# Substitutions in a nanobody against a nucleoside triphosphate pyrophosphatase

The target was a nucleoside triphosphate pyrophosphatase from Pseudomonadota. The site was a largely helical surface, with a hydrophobic patch among charged side chains and a strand along one edge.

Target sequence: MSAPLPLPQLVLASGSRTRAAMLEQAGVSAILDKPLVDEDEVKAAGRAEGVPADIVAEALAELKAQRITRRHPGALVVGADQMLECEGRWFDKPADLAAARAQLLDLRGRTHRLVSCAVVVRDGERIWHKVDSARLTMRNFTEAFLDEYLTRVGDDVLHSVGAYQLEGLGAQLFQRVEGDFFTILGLPLLPLLGFLRVHGVGRE

Starting nanobody (VHH) sequence: QLQLVESGGGLVQAGGSMRLSCAASRNIRFLIMGWHRQAPGKQRELVAKIKDSWIDYADSVKGRFTISRDNTKNTVYLQMNSLKVEDTAVYYCAARPLFGRELYWGQGTQVTVSS

Modelled complex:
């Protein structure tokens, strides 16, 4: 029989438990390796230059993968980023629950856009990307509802832009969701899986 | 538009040193910049690139070449030491904005290493 060609290792350049879980539950094994990237600096530069959120998300995703790729020769390294935009304003992960409350009141009754990007780098070369977005309309929930929501979800929401996780209690915040579920969770998973299959990673 | 102007090429004896410069027409802070080269009859190949604090070198030049940048002068440098005849090539400066996908090239500068 022919000698097997080594399949490329997959590395997820992310500290996101949600992104890791999406790959694992889809049956794709990945090494997790969290990058250190000054995202605030990149976002500030993008905002100063009038760069759309989609392009900034792509740049951040690439930078994360590029930071990791040298530690994993020959590997496919996936970087990812998600940005929230509402009426021209970008919302970052809240620093604490008080900030989360303020952000959710600001988003209440409005439609915002989540932009998720994935970039694949191999040995320093960017070889693939996908940018996708979704539109989410929040209910005009009461302040009493919001306070109970935050009590129940606790600090877990501080890891997500917009202070919610749609896959959990965050579903109660929304009137309408238009777009791909995985994109909302932080990864354009279906296109990514398609790319991985071409490179012999994942299920045919 | 981004313009890139190379300088510093020429003739050098094997074992010698040379420094190439690439001046950009815009701020280089968020550019991925680097050097490629094309020897006669060969394909263009990456020599070195620099992005933020990240530097990458081709194996054939590690330990001999150093890429660096000066953001105040919008200039990237390639210091080439211990030059070999096989380093003879046209050297091109290249840049891609972090917030874009288009790759910009300079016109190239000839480096000739004589034995």
């Amino acid at each position: 029989m022919s000698a097997p060609l080594p399949l490329p290792q997959l590395v997820l350049a992310s500290g996101s438990r949600t992104r890791a879980a999406m790959l694992e539950q889809a049956g794709v094994s990945a090494i997790l390796d969290k990058p250190l990237v000054d995202e605030d600096e990149v976002k500030a530069a993008g905002r100063a230059e009038g760069v759309p959120a989609d392009i900034v998300a792509e740049a951040l995703a690439e930078l994360k993968a590029q930071r990791i790729t040298r530690r994993h020769p020959g590997a496919l390294v996936v970087g990812a980023d998600q940005m929230l935009e509402c009426e021209g304003r970008w919302f970052d992960k809240p620093a604490d629950l008080a900030a989360a409350r303020a952000q959710l009141l600001d988003l209440r009754g409005r439609t915002h856009r989540l932009v998720s990007c994935a970039v694949v780098v191999r040995d320093g070369e960017r070889i693939w990307h996908k940018v996708d977005s979704a539109r989410l309309t929040m209910r005009n929930f009461t302040e009493a509802f919001l306070d109970e929501y935050l009590t129940r979800v606790g600090d877990d929401v501080l890891h997500s832009v917009g202070a919610y996780q749609l896959e959990g209690l965050g579903a109660q915040l929304f009137q309408r969701v238009e777009g791909d579920f995985f994109t909302i969770l932080g990864l354009p998973l279906l296109p990514l899986l398609g790319f991985l299959r071409v490179h012999g990673v994942g299920r045919e | 538009q981004l313009q890139l102007v190379e300088s510093g090429g020429g003739l050098v004896q094997a074992g010698g040193s040379m420094r190439l410069s690439c001046a950009a027409s815009r701020n280089i802070r968020f550019l991925i910049m680097g050097w490629h080269r094309q020897a006669p009859g060969k394909q263009r190949e990456l020599v070195a690139k620099i992005k933020d604090s990240w530097i990458d070198y081709a194996d054939s030049v590690k330990g001999r070449f150093t890429i660096s940048r000066d953001n105040t002068k919008n200039t990237v440098y390639l210091q080439m030491n211990s030059l070999k005849v096989e380093d003879t090539a046209v050297y091109y400066c290249a840049a891609r904005p972090l917030f874009g996908r288009e790759l910009y090239w300079g016109q190239g500068t000839q480096v000739t290493v004589s034995s």

All structures and binding effects described here were computed, and none was measured. Numbering runs sequentially along each chain and follows no antibody scheme. Each round made one substitution in the baseline, the best design up to that point.

## Round 1: L98F

The binder's L98, in CDR3, rested against the target's A59. Predicted binding worsened with L98F. The variant could not be placed reliably, so its contacts were unknown. A rigid phenyl ring may have fitted this spot less comfortably than leucine.

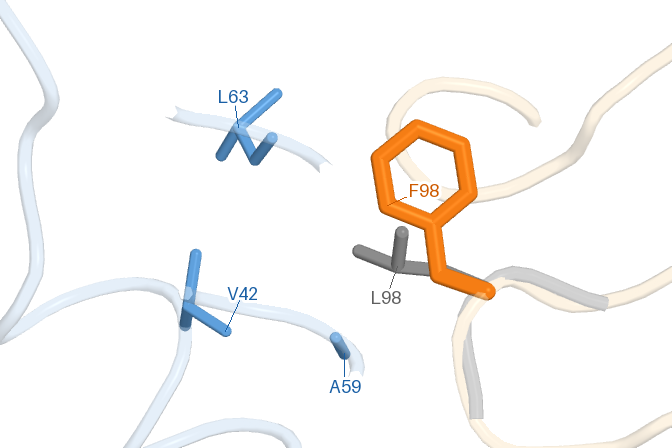
L98F is shown near target V42, A59 and L63, with the old side chain gray, the new one orange and target residues blue. These views use one predicted model apiece and draw its polar contacts as dashes; some don't hold up in repeat predictions, and the text doesn't count them.

## Round 2: R96Q

R96 in CDR3 formed a salt bridge with target E62 while lying near the positive target R126. Once R96Q was introduced, the modelled interaction weakened, and no dependable pose emerged. Neutral glutamine cannot form a salt bridge, a loss that probably outweighed any relief from repulsion.

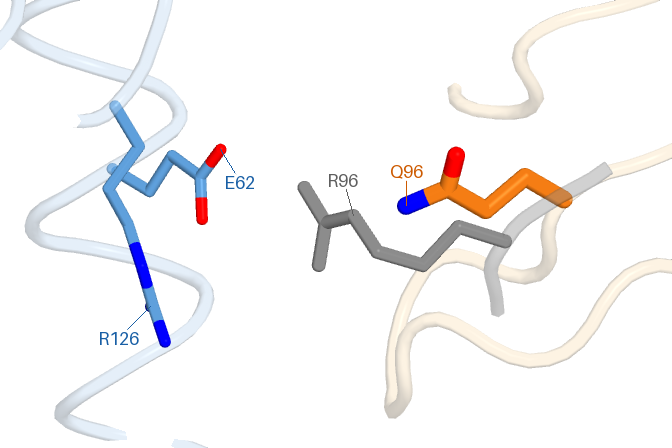
R96Q is shown with target E62 and R126.

## Round 3: F99Q

The ring of F99, in CDR3, lay against target V42, A45, G46, V51, V56 and A59. The F99Q variant was predicted to be a worse binder than the baseline. Its placement was uncertain, but a polar amide would likely cover these nonpolar residues poorly.

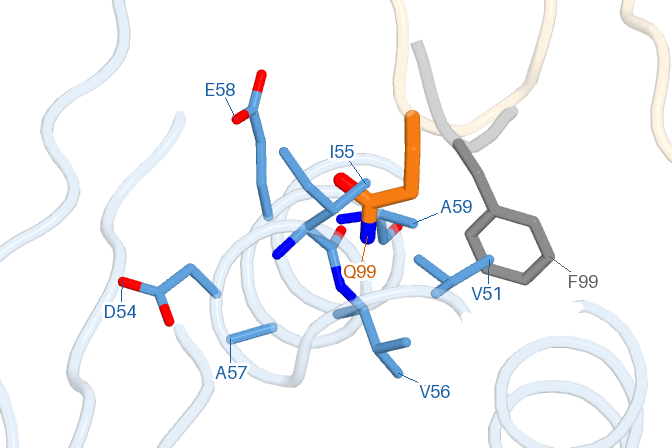
F99Q is laid onto the earlier design's pose, near target V51, I55, V56 and A59.

## Round 4: R101D

R101 in CDR3 made a salt bridge to target E58 and a hydrogen bond to target H129, close to target R126. Computed binding worsened with R101D, and the pose was unresolved. The charge reversal probably turned attraction to E58 into repulsion.

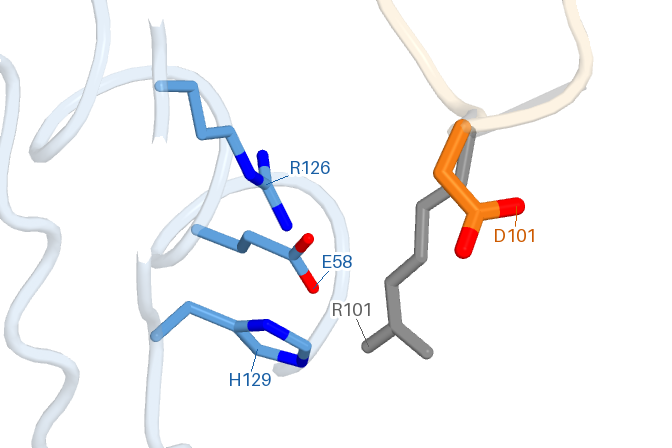
R101D is laid onto the earlier design's pose, beside target E58, R126 and H129.

## Round 5: S53I

S53 in CDR2 only grazed target R67. Once S53I was introduced, the predicted interaction strengthened. Isoleucine packed against R67, and the binder's neighbouring W54 gained a hydrogen bond to the backbone of target Q66. Arginine has a hydrocarbon stem beneath its charged tip, which plausibly suited a larger nonpolar partner. S53I was carried forward.

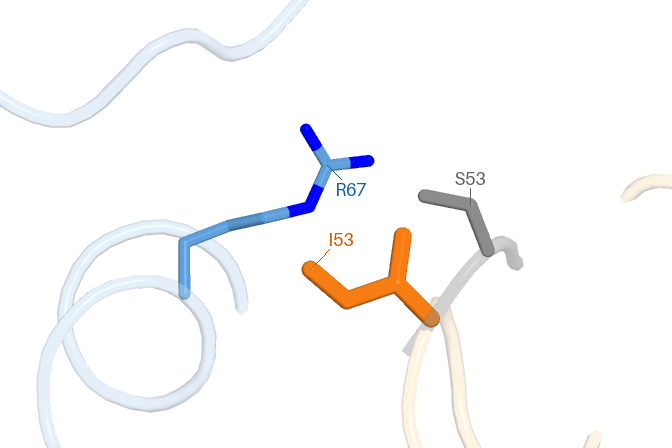
S53I is shown with target R67.

## Round 6: R29I

R29 in CDR1 paired with target E41 in a salt bridge. In the model, the R29I variant looked like a worse binder than the baseline. It had no trustworthy pose, but isoleucine presumably offered the carboxylate nothing to replace the lost charge.

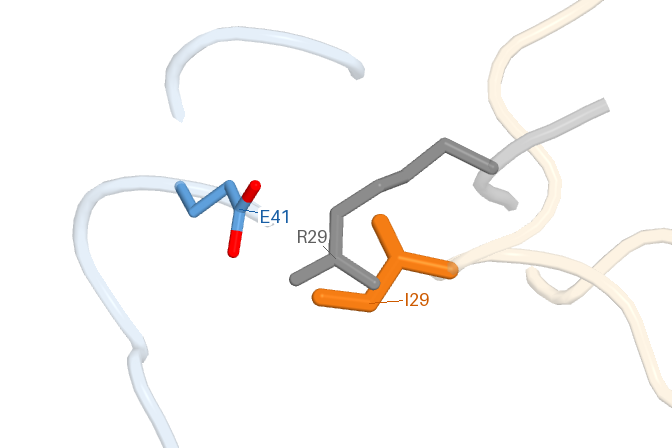
R29I is shown with target E41.

## Round 7: D52Y

D52 in CDR2 touched target L63 and R67, forming a salt bridge with the latter. Predicted binding declined with D52Y, and the new contacts could not be established. Tyrosine removed the negative charge and may also have crowded a space suited to a short side chain.

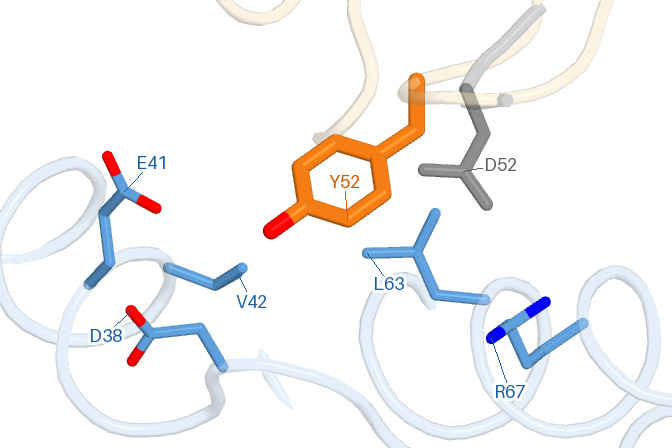
D52Y is shown among target D38, E41, V42, L63 and R67.

## Round 8: F99H

In this baseline, the binder's F99 covered the same hydrophobic patch and also touched target E49. Once F99H was introduced, the modelled interaction weakened sharply, leaving no reliable pose. Histidine is aromatic but smaller and more polar, suggesting that a ring alone did not satisfy the patch.

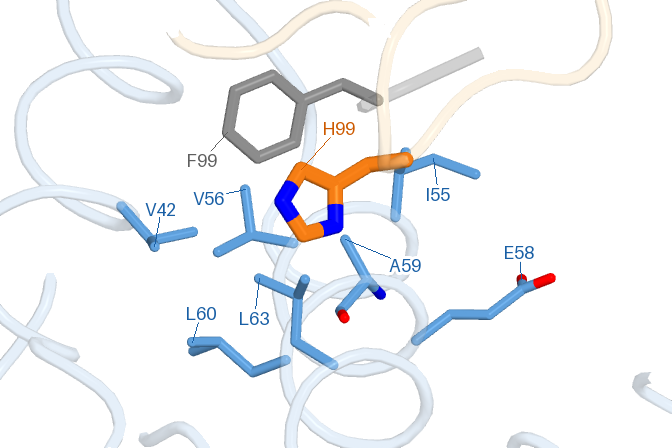
F99H is laid onto the earlier design's pose, near target V42, I55, V56 and A59.

## Round 9: D56K

D56 in CDR2 formed a salt bridge with target R70. The D56K variant was predicted to bind less well than the baseline. Its position on the target remained unclear, though replacing an acid with lysine beside an arginine would be expected to cause repulsion.

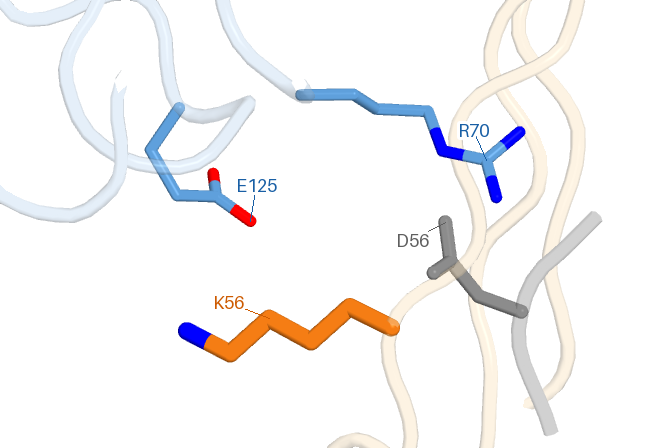
D56K is shown with target R70 and E125.

## Round 10: F99S

Serine replaced the binder's F99, whose ring spanned the patch around target V42, V56 and A59. Computed binding worsened greatly with F99S, and no convincing pose was found. Such a small, polar side chain probably left the patch largely uncovered.

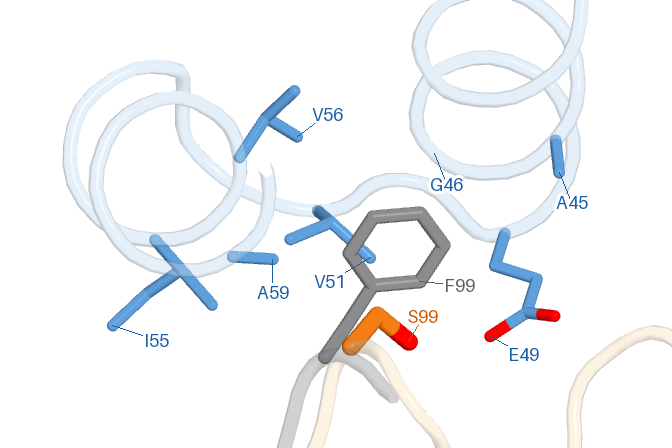
F99S is laid onto the earlier design's pose, near target A45, G46, V51, V56 and A59.

## Round 11: R29F

Phenylalanine took the place of the binder's R29, the salt-bridge partner of target E41. Once R29F was introduced, the predicted interaction weakened markedly. As with isoleucine, the missing charge was the likely cause. Without a settled pose, it was unclear why the ring cost more.

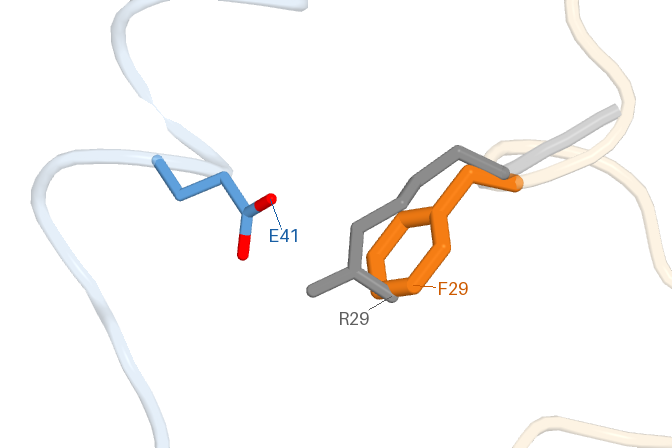
R29F is laid onto the earlier design's pose, beside target E41.

## Round 12: R101W

The binder's R101 still bridged to target E58, near target R126. In the model, the R101W variant looked like a far worse binder than the baseline and could not be positioned with confidence. Together with R101D, this suggested a need for positive charge, with tryptophan's bulk perhaps adding a penalty.

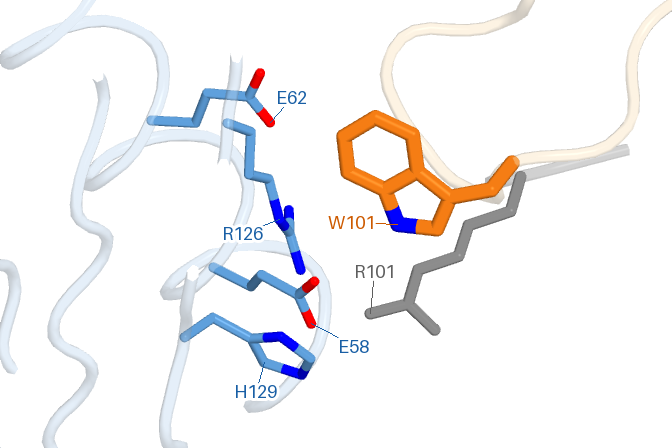
R101W is shown with target E58, E62, R126 and H129.

## Round 13: I32E

I32 in CDR1 had no consistent contact with the target. Predicted binding improved with I32E. Glutamate made no lasting contact either, but other binder residues shifted: F99 reached target I55, R101 switched its salt bridge from target E58 to E62, and K51 lost its packing against target Q66. The benefit may have been indirect, and these contacts did not clearly explain it. I32E joined S53I in the baseline.

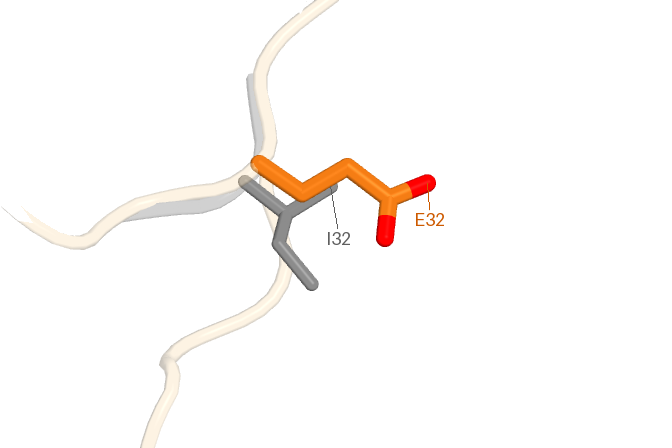
I32E is shown with no target residue close enough to be drawn.

## Round 14: L98W

The binder's L98 now touched target V42 and A59. Once L98W was introduced, the modelled interaction remained about as strong. Tryptophan leaned on target L63 instead, perhaps trading one hydrophobic contact for a comparable one. Size alone therefore seemed unlikely to explain L98F, although that was tried on an earlier baseline. Leucine was retained.

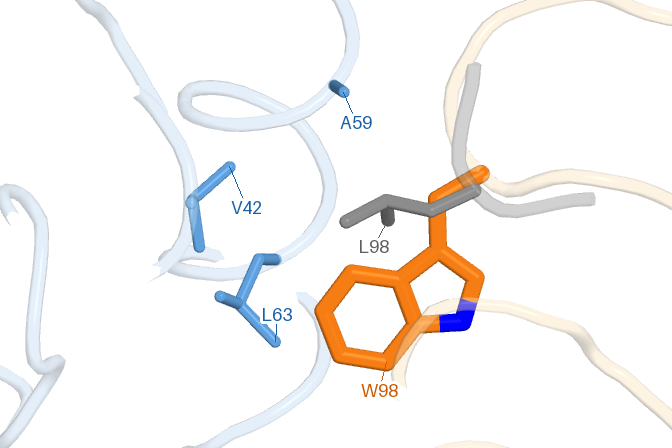
L98W is shown with target V42, A59 and L63.

## Round 15: D56W

The binder's D56 remained paired with target R70. The D56W variant was predicted to be a much poorer binder than the baseline. Tryptophan found no stable partner, while binder K51 gained a salt bridge to target E62 and binder F30 lost contact with target A45. As with D56K, losing the pairing with R70 was the likely cost.

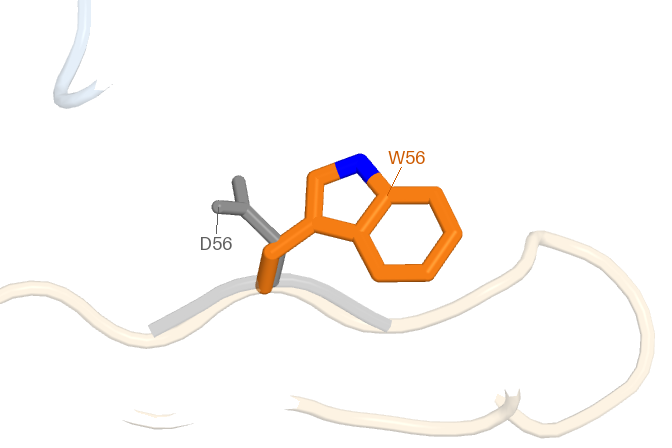
D56W is shown with the old binder laid onto the new pose and no target residue near enough to be drawn.

## Round 16: I28L

I28 in CDR1 made no persistent contact with the target. Computed binding improved greatly with I28L. Leucine packed against target E49. Elsewhere in the binder, L31 settled against target E62, K51 regained target Q66, and W54 added a hydrogen bond to the backbone of target R67, while F30 left target E41, V42 and A45. Leucine branches farther from the backbone than isoleucine, which may have let CDR1 seat differently. I28L was kept.

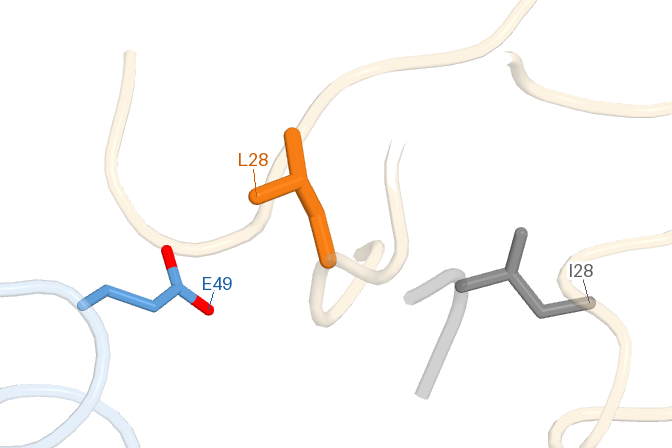
I28L is shown beside target E49, with the old binder laid onto the new pose.

## The design with I28L, I32E and S53I

The best design overall combined these substitutions. It was predicted to bind far better than the starting nanobody, with a confidently modelled interface.

Final sequence: QLQLVESGGGLVQAGGSMRLSCAASRNLRFLEMGWHRQAPGKQRELVAKIKDIWIDYADSVKGRFTISRDNTKNTVYLQMNSLKVEDTAVYYCAARPLFGRELYWGQGTQVTVSS

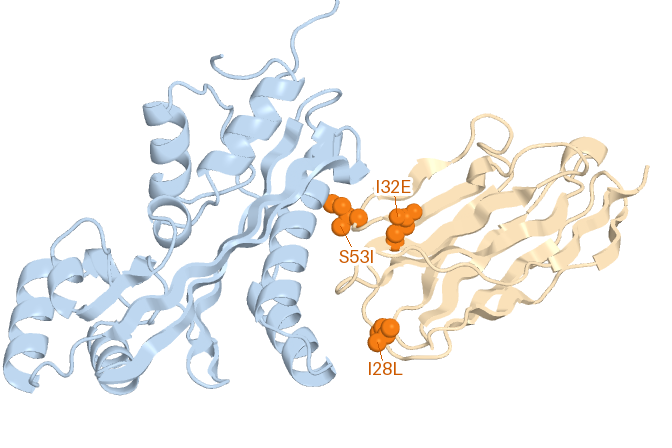
The whole final complex is shown with the target pale blue, the binder pale orange and the side chains that differ from the start as orange spheres.

## What this target wants from a binder

The predictions favored a hydrophobic anchor surrounded by complementary charges. The binder's F99 covered the patch formed by target V42, A45, G46, V51, I55, V56 and A59, and phenylalanine outperformed every more polar replacement tried. At binder position 98, leucine and tryptophan fared similarly, whereas phenylalanine fared worse than leucine.

Around that anchor, the predictions favored arginine at binder positions 29, 96 and 101, paired in the final model with target E41, E62 and E58 respectively. They favored aspartate at binder positions 52 and 56, opposite target R67 and R70. Reversing these charges or exchanging them for neutral side chains lowered predicted binding whenever it was tried, making those the changes to avoid, along with polar residues at position 99.

The predicted gains came at binder positions that had made little or no contact: isoleucine at 53 against target R67, leucine at 28 against target E49 and, for less clear reasons, glutamate at 32. Overall, the predictions favored preserving the anchor and its surrounding charges while adjusting the residues beside them.